# Antibody Fv design against Penicillium profilin

Target, profilin from Penicillium: MSWQGWVDQTLVGSTKIDKAAIFSAAGDALLATSAGFNVQQGEVQCILRGFEDSIPLYSGGLYVAGEKLMVTKADDQSIFAEKGKEGVCVVRSSQSIVIAHYPETVQPREAASIVGQLANYLTSIGY

Starting Fv, with heavy (H:) and light (L:) chains each numbered sequentially: VH: EVQLVESGGGLVQPGRSLRLSCTTSGFTGTFSGDSWFRQAPGKGLEWVGFIFSVEGVTTAEYAAFVKGRFTISRDDSRSIAYLQMTSLKPEDTAVYYCSRNLPFLYYFTYWGQGTLVTVSS VL: DILMTQTPLSLSVTPGQPASISCKSSQSLLKSFNFIELYWYLQKPGQSPQLLIYEASNRYSGVPERFSGSGSGTDFTLKIRRVEAEDVGVYYCMQGLQTPLTFGQGTKVEIK

This is the structural model for those sequences.
């Protein structure tokens, strides 16, 4: 099992996610990323604060890899945000933060299902 | 376009074996699961079993009525899934469908057209 | 095993009229992250099954807006607002929460 395998085979390999990254639960380590998806440490720290308090996300938006997205839903486990018809799903597991971008051709709920189910599985096996 | 084609069905005597194949074309990603379903003539759909692979770990689950008689396998290099059926019974007479699913999605959007297996003497 | 019960088993509908199909599970289909593992399929005459609704209420890509799914817990409904001739076939609900994956008995929808 490898973190890069989860990004490349499970997320990107689904054909519903075109860019993805996984960070440690504390947001202080990049565990894996797809090529060219440059999520910044500061963006991950904002995500972490958003899990604790989502109000600033709804007013200020979410930045991922330098792009601003409008938050559509956020709670203590997940953040969903859109820019036009494309968007980002951010879901935490016990030991990781999964960040996935989906293109405009993909239903947001389908992308959310893939990312959420991965996070659920990771938690079930201790990650 | 994604296409799944089942093959290997036919008439077979009780107690004999048959291997069904499911060939996939037109998909550039990675399927994590291969599922088999069946439908006896005039009856509803039944799940037969599936296998799924998660980062090199493969797990298989089967319906109770196959009682260890059926085995699902896959050859990822050739994009083929197999249903090996042994000790066939008249009750196994059905159209068999393969389906493949995306990672962690337990709903089936890619279906073959089915292959008929008839078990009679 | 999770038992899936559909009603009615047969439905004859005048074109343009609504249709409603019930599916009840023997236990809750709610999963982590509030996913609901309930799915609806249509099998048209002579064809393979096709997905209509995923996770109880979401129309799959390409499914007409006249189809809608609803429900939670153990009680689920598929509605067709105005039935068309192309909607004939057998409708199945399926649970994906645990193996064995199980279907309802099917509801045959015909035009009268």
């Amino acid at each position: 099992m490898s973190w890069q395998g989860w990004v490349d085979q499970t997320l990107v390999g689904s054909t519903k996610i075109d860019k993805a990254a996984i960070f440690s639960a504390a947001g202080d380590a990049l565990l894996a990323t797809s090529a060219g998806f440059n999520v910044q440490q500061g963006e991950v720290q904002c995500i972490l604060r958003g899990f604790e308090d989502s109000i600033p996300l709804y007013s200020g938006g979410l930045y991922v890899a330098g792009e601003k997205l409008m938050v559509t839903k956020a709670d203590d486990q997940s953040i969903f945000a859109e820019k036009g018809k494309e968007g980002v799903c951010v879901v935490r597991s016990s030991q990781s933060i999964v960040i996935a971008h989906y293109p405009e051709t993909v239903q947001p709920r389908e992308a959310a299902s893939i990312v959420g189910q991965l996070a659920n599985y990771l938690t079930s096996i201790g990650y | 376009e994604v296409q799944l084609v089942e093959s290997g069905g036919g008439l077979v005597q009780p107690g004999r074996s048959l291997r069904l194949s499911c060939t996939t074309s037109g998909f550039t990603g990675t399927f994590s699961g291969d599922s088999w379903f069946r439908q006896a003539p005039g009856k509803g759909l039944e799940w037969v079993g599936f296998i799924f692979s998660v980062e090199g770990v493969t797990t298989a689950e089967y319906a109770a009525f196959v009682k260890g008689r059926f085995t699902i396998s896959r050859d990822d290099s050739r994009s083929i899934a197999y249903l090996q059926m042994t000790s066939l019974k008249p009750e196994d007479t059905a159209v068999y469908y393969c389906s493949r699913n995306l990672p962690f999605l337990y709903y089936f959007t890619y279906w073959g057209q089915g292959t008929l297996v008839t078990v009679s003497s | 095993d999770i038992l899936m019960t559909q009603t009615p088993l047969s439905l004859s509908v005048t074109p343009g009229q609504p249709a409603s199909i019930s599916c009840k599970s023997s236990q809750s289909l709610l999963k982590s992250f509030n996913f609901i593992e309930l799915y609806w399929y249509l099998q048209k005459p002579g064809q393979s099954p096709q997905l209509l609704i995923y996770e109880a209420s979401n129309r799959y890509s390409g499914v007409p807006e006249r189809f809608s799914g609803s429900g939670s817990g153990t009680d689920f409904t598929l509605k067709i607002r105005r039935v068309e001739a192309e909607d004939v076939g057998v409708y199945y609900c399926m649970q994906g929460l645990q193996t064995p994956l199980t279907f309802g008995q099917g509801t045959k929808v015909e035009i009268k």

All structures and outcomes were derived from computed models and comparisons between them; none was measured.

Round 1. Modelling placed H:Leu105→Asp/L:Tyr54→Trp far below the starting design. H:Leu105 had rested against target Ile114, while L:Tyr54 had hydrogen-bonded to target Gln107 and touched Arg109. The variant could not be positioned reliably. A charge beside a hydrophobic side chain and the loss of the tyrosine hydroxyl were both plausible costs.

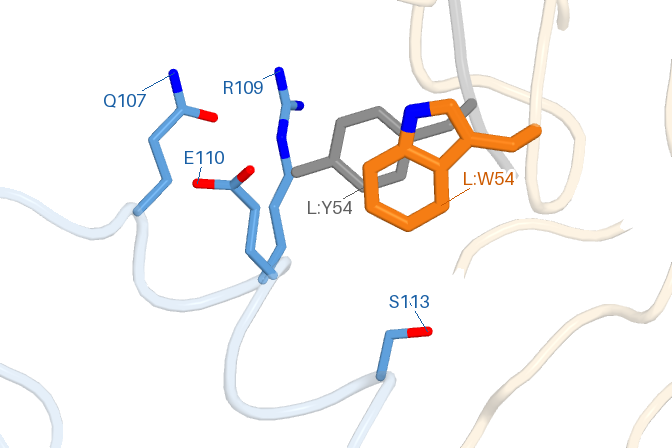
L:Tyr54→Trp is shown with the old side chain in gray, the new one in orange, and target Gln107, Arg109, Glu110 and Ser113 in blue. Each close-up shows one of several predicted models, with close polar atoms joined by dashes; the text follows the consensus of the predictions, so the two can differ.

Round 2. For H:Phe104→His/L:Ser61→Arg, the prediction was greatly reduced binding. H:Phe104, in CDR-H3, had sat against target Trp6, Leu118 and Tyr121, whereas L:Ser61 had only grazed target Gln107. No dependable complex emerged, but a smaller, polar ring probably suited that hydrophobic patch poorly.

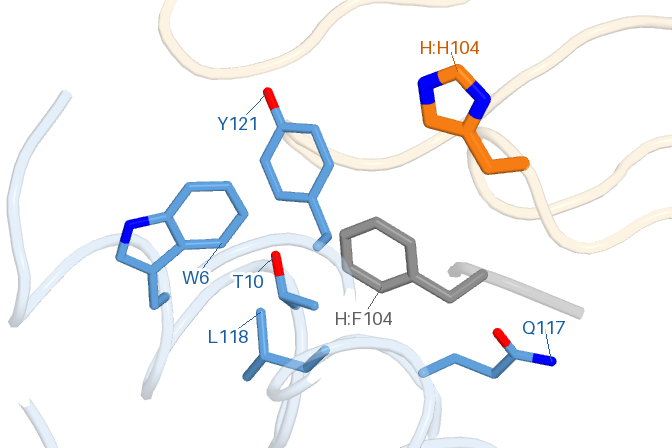
H:Phe104→His is overlaid on the earlier pose, beside target Trp6, Leu118 and Tyr121.

Round 3. With H:Gly29→Asn/H:Phe104→Leu, the complex was expected to form much less readily. H:Gly29 had brushed target Gly13 and Thr15, and the variant's placement was uncertain. Leucine kept H:104 hydrophobic, so the patch around target Trp6 may have needed a flat aromatic face, although asparagine could also have disturbed CDR-H1.

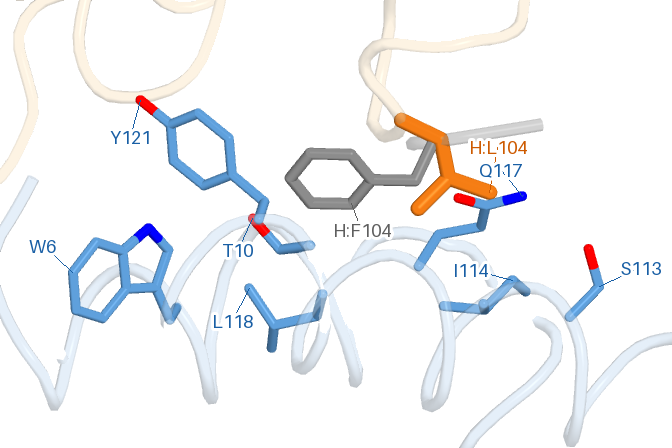
H:Phe104→Leu is shown among target Trp6, Ile114, Leu118 and Tyr121.

Round 4. Swapped into the running best, H:Thr30→Pro/H:Glu55→Trp severely impaired predicted binding. H:Thr30 had shared a backbone-to-backbone hydrogen bond with target Gly13, and H:Glu55 had lain against target Met1, Gly5 and Trp6. Proline restricts the backbone and lacks an amide hydrogen, and tryptophan might have crowded the target's N-terminus. Without a trustworthy structure, both explanations remained conjecture.

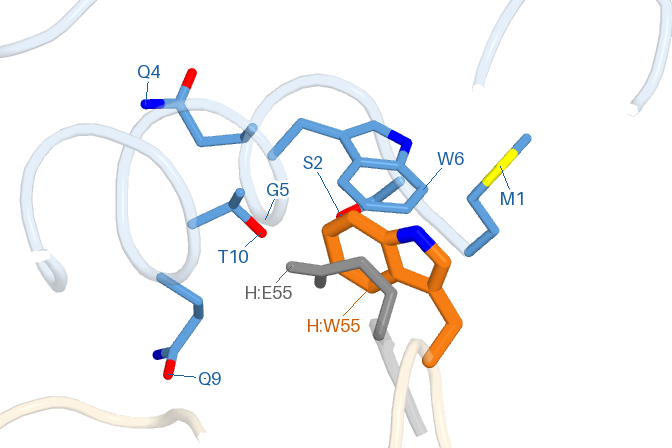
H:Glu55→Trp is overlaid on the earlier pose, near target Met1, Ser2, Gly5 and Trp6.

Round 5. Introducing L:Phe35→Leu/L:Arg59→Gln raised predicted affinity, and both substitutions were carried forward. L:Leu35, in CDR-L1, covered target Ser113, Gly116 and Gln117 as phenylalanine had. L:Gln59 gave up a backbone hydrogen bond to target Gln107, and H:Phe52 gained contact with target Tyr121. The smaller leucine may have let the binder settle better against this helix, but its effect was not isolated.

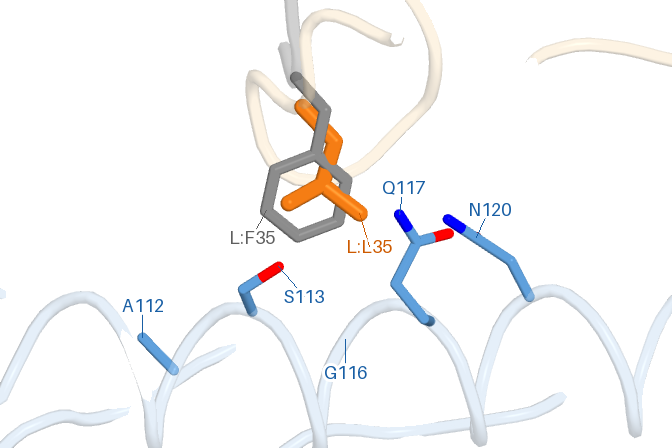
L:Phe35→Leu is shown with target Ser113, Gly116 and Gln117.

Round 6. Modelling placed H:Gly29→Ser/H:Gly33→Arg above the running best, and both substitutions were kept. Where glycine had barely reached the target, H:Ser29 hydrogen-bonded to the backbone of target Gln9. H:Thr30 gained hydrogen bonds to the same residue, and H:Phe31 met target Thr10. H:33 made no steady contact before or after, so any contribution from arginine was presumably indirect, perhaps through the shape of CDR-H1.

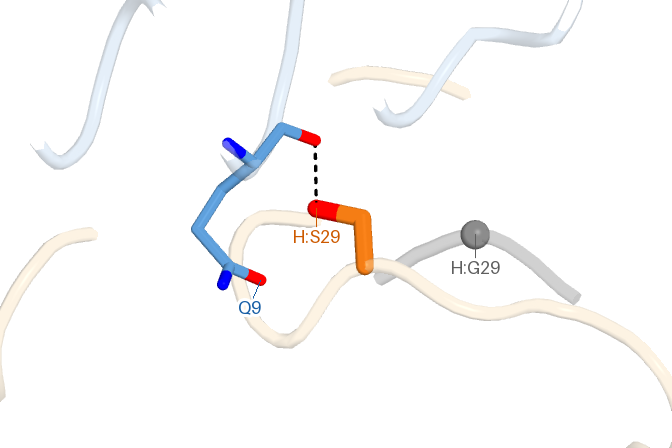
H:Gly29→Ser is shown beside target Gln9, with the old binder overlaid on the new pose.

Round 7. For the reversions H:Arg33→Gly/L:Leu35→Phe, the prediction was reduced binding. L:Phe35 touched target Gly116 and Gln117 just as leucine had, and H:33 still had no steady partner, so the local contacts did not explain the result. Elsewhere, H:Phe31 left target Thr10, H:Glu55 lost a hydrogen bond to target Ser2, and H:Leu105 replaced H:Phe104 on target Ile114. H:Arg33 and L:Leu35 stayed.

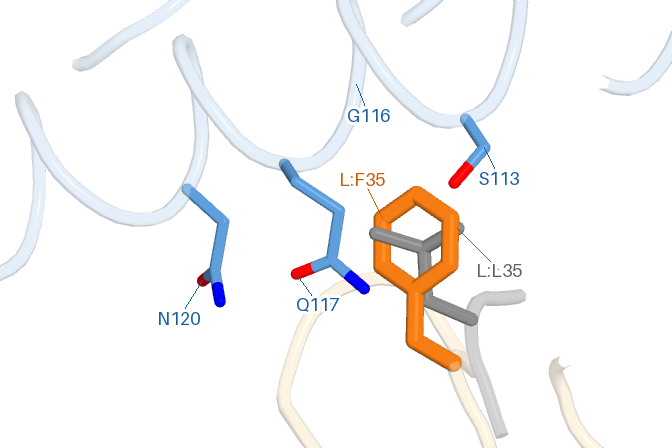
L:Leu35→Phe is shown with target Ser113, Gly116, Gln117 and Asn120.

Round 8. With L:Leu35→Asn/L:Tyr54→Leu, the complex was expected to form far less readily. L:Asn35 gained a hydrogen bond to target Asn120 but no longer covered Gly116. In the framework, L:Leu54 touched target Glu110 but lacked tyrosine's hydrogen bonds to Gln107 and the Glu110 backbone. H:Pro103 and H:Phe104 also came off target Trp6. The new polar contact apparently could not offset these losses.

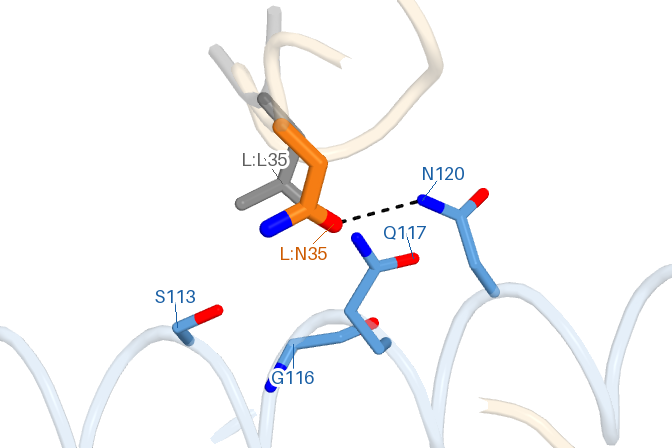
L:Leu35→Asn is shown with target Gly116, Gln117 and Asn120.

Round 9. Swapped into the running best, H:Phe52→Leu/H:Phe104→Trp sharply impaired modelled binding. H:Leu52 lost a marginal contact with target Tyr121. H:Trp104 retained target Trp6, Thr10, Leu118 and Tyr121, but not Ile114 or Gln117. Together with rounds 2 and 3, this suggested a site sized for phenylalanine, though H:104 was never changed alone.

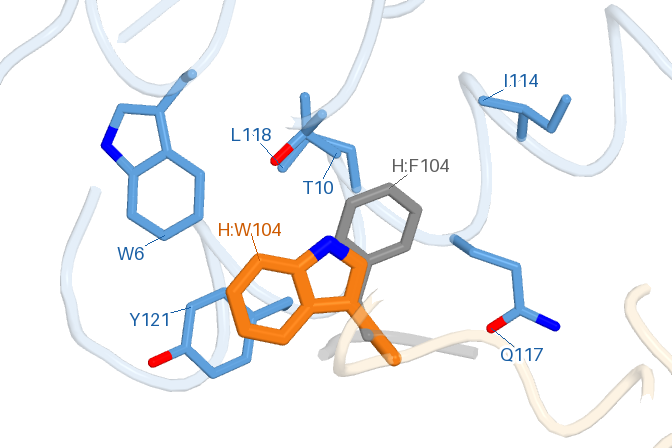
H:Phe104→Trp is shown among target Trp6, Thr10, Ile114, Gln117, Leu118 and Tyr121.

Round 10. Introducing H:Phe31→Leu/L:Gln59→Tyr greatly lowered predicted affinity. The H:Phe31 ring had spanned target Gly5, Trp6, Gln9 and Thr10, whereas leucine reached only Met1 and Trp6. H:Glu55 also lost its hydrogen bonds to target Ser2. Since L:59 merely skimmed target Gln107 in either form, poorer coverage of the N-terminal helix seemed the likelier cause.

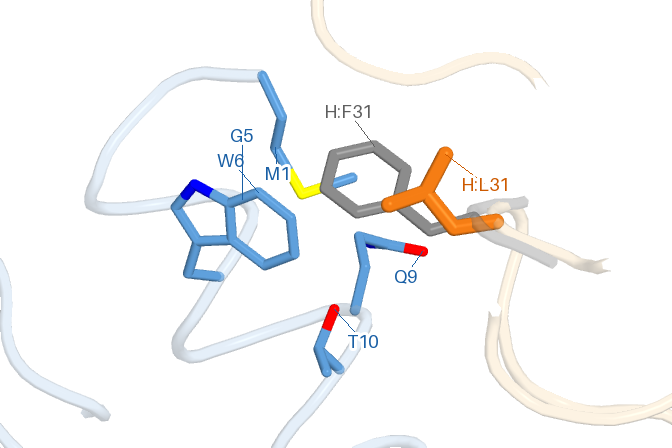
H:Phe31→Leu is shown with target Met1, Gly5, Trp6, Gln9 and Thr10.

Round 11. Modelling placed H:Phe31→Tyr/L:Ser32→Pro about level with the running best, and the pair was not adopted. H:Tyr31 preserved phenylalanine's contacts, consistent with a preference for an aromatic ring there. L:Pro32 kept the backbone hydrogen bond to target Asn120 and also leaned against that residue, while H:Tyr107 lost its hydrogen bond to target Ser113.

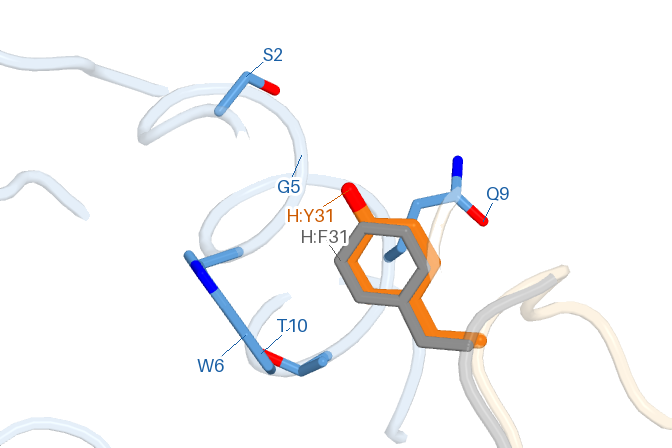
H:Phe31→Tyr is shown with target Gly5, Trp6, Gln9 and Thr10.

Round 12. For H:Glu55→Asp/L:Glu55→Leu, the prediction was much weaker binding. H:Glu55 had hydrogen-bonded to the side chain and backbone of target Ser2, and L:Glu55 to target Ser113 and Gln117. The new contacts could not be established. Aspartate keeps the charge but may have been too short, and leucine's side chain cannot form hydrogen bonds.

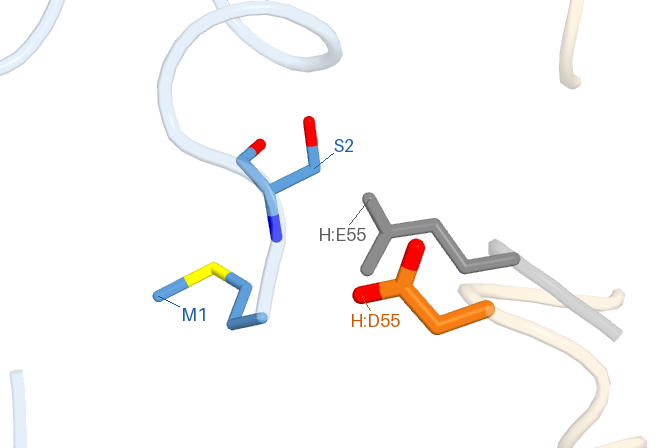
H:Glu55→Asp is overlaid on the earlier pose, beside target Met1 and Ser2.

Round 13. With H:Leu102→Ile/L:Ser32→Trp, the complex was expected to form much less readily. H:Leu102 had nestled against target Thr10 and Ser14, and the L:Ser32 backbone had bonded to target Asn120. The variant found no convincing position on the target. Isoleucine's branching near the backbone or tryptophan's bulk could have spoiled the fit.

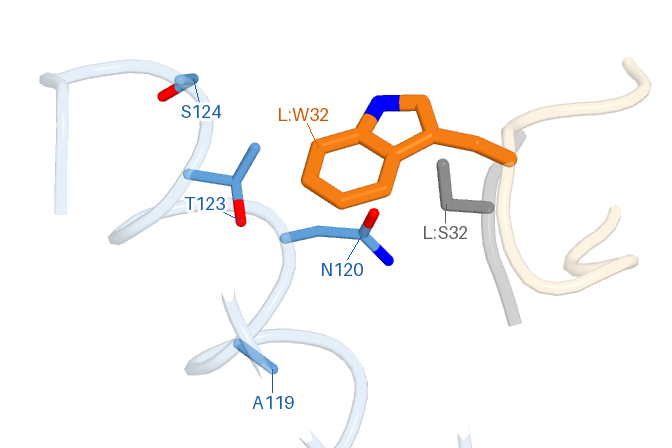
L:Ser32→Trp is overlaid on the earlier pose, near target Ala119, Asn120, Thr123 and Ser124.

Round 14. Swapped into the running best, H:Phe52→Arg/H:Thr58→Gly boosted predicted binding, and both CDR-H2 substitutions were retained. H:Arg52 lay against target Tyr121, which phenylalanine had scarcely reached, possibly because arginine's long, cationic side chain pairs well with aromatic rings. H:58 had no steady contact either way, though glycine may have relaxed the loop. L:Phe33 gained target Ser78, while H:Pro103 left target Trp6, and H:Glu55 and H:Tyr107 lost hydrogen bonds to target Ser2 and Ser113, respectively.

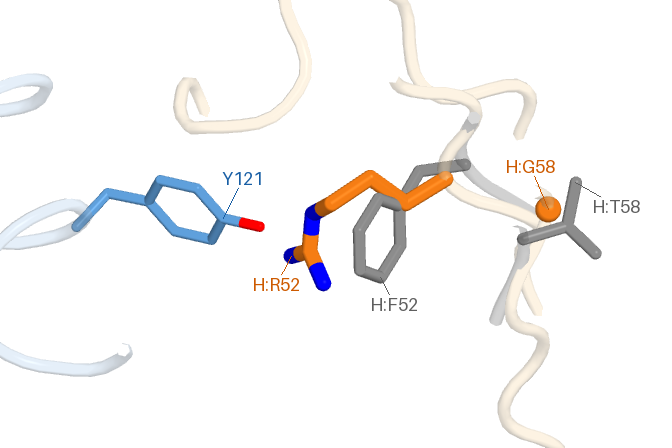
H:Phe52→Arg/H:Thr58→Gly is shown with target Tyr121.

Round 15. Introducing L:Lys31→Arg/L:Phe33→Gly lowered computed affinity by a wide margin. L:Phe33 had covered target Gln77, Ser78, Val91, Gly116, Ala119 and Asn120, and glycine held none of them. L:Arg31 still touched target Asn120 but lost lysine's hydrogen bond to Gln117, and L:Glu37 lost its own bond there. Removing the ring probably deprived CDR-L1 of an anchor, though arginine may have added to the cost.

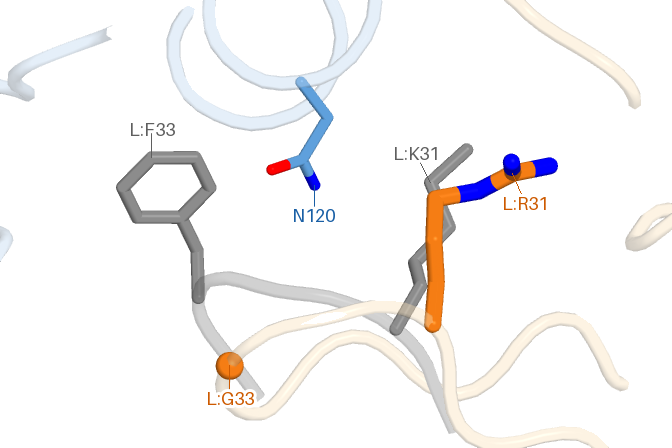
L:Lys31→Arg/L:Phe33→Gly is shown near target Asn120, with the old binder overlaid on the new pose.

Round 16. Modelling placed H:Tyr107→Phe/L:Phe33→Ala far below the running best. H:Tyr107 had by then only grazed target Ser113, whereas L:Phe33 had made broad contact around target Val91 and Ala119. No reliable structure was obtained, but alanine, like glycine, was probably too small to replace the ring.

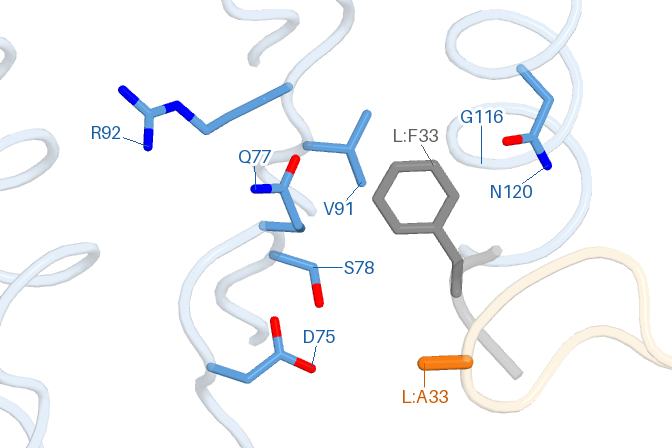
L:Phe33→Ala is overlaid on the earlier pose, among target Gln77, Ser78, Val91, Gly116 and Asn120.

The best design overall came from round 14 and carried H:Gly29→Ser/H:Gly33→Arg/H:Phe52→Arg/H:Thr58→Gly/L:Phe35→Leu/L:Arg59→Gln. It was predicted to bind far better than the starting design, with a confidently modelled interface.

Final sequence: VH: EVQLVESGGGLVQPGRSLRLSCTTSGFTSTFSRDSWFRQAPGKGLEWVGFIRSVEGVGTAEYAAFVKGRFTISRDDSRSIAYLQMTSLKPEDTAVYYCSRNLPFLYYFTYWGQGTLVTVSS VL: DILMTQTPLSLSVTPGQPASISCKSSQSLLKSFNLIELYWYLQKPGQSPQLLIYEASNQYSGVPERFSGSGSGTDFTLKIRRVEAEDVGVYYCMQGLQTPLTFGQGTKVEIK

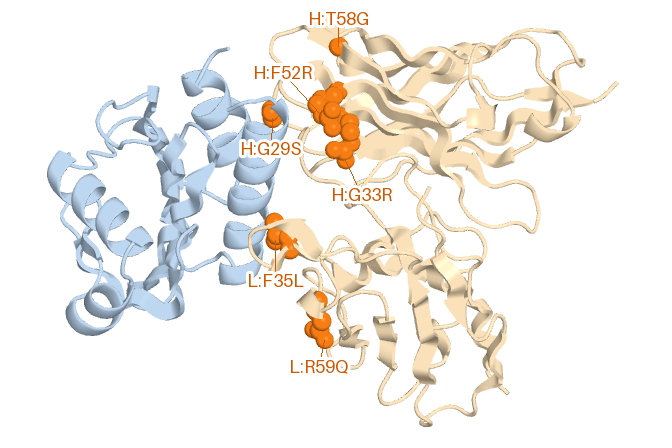
The whole final complex is shown with the target in pale blue, the binder in pale orange, and side chains that differ from the start as orange spheres.

The predictions favored a binder that bridged profilin's N-terminal and C-terminal helices with well-fitted aromatic rings. These were phenylalanine at H:104 against target Trp6, Leu118 and Tyr121, phenylalanine at L:33 around target Val91 and Ala119, and phenylalanine or tyrosine at H:31 along target Gly5 to Thr10. Leucine at L:35 over target Gly116, serine at H:29 beside target Gln9 and arginine at H:52 against target Tyr121 each belonged to an improving pair.

Around these, the predictions favored polar side chains with enough reach to form hydrogen bonds: L:Lys31, L:Glu37 and L:Glu55 to target Gln117, L:Glu55 also to target Ser113, L:Tyr54 to the backbone of target Glu110, and H:Glu55 to the backbone of target Ser2.

They disfavored variants that shrank L:33, replaced H:Phe104, removed the ring at H:31, or replaced L:Tyr54 or either Glu55. Aspartate at H:105, proline at H:30, isoleucine at H:102, asparagine at L:35 and tryptophan at L:32 also appeared only in much poorer designs. Because substitutions always came in pairs, each single-position preference remained an inference.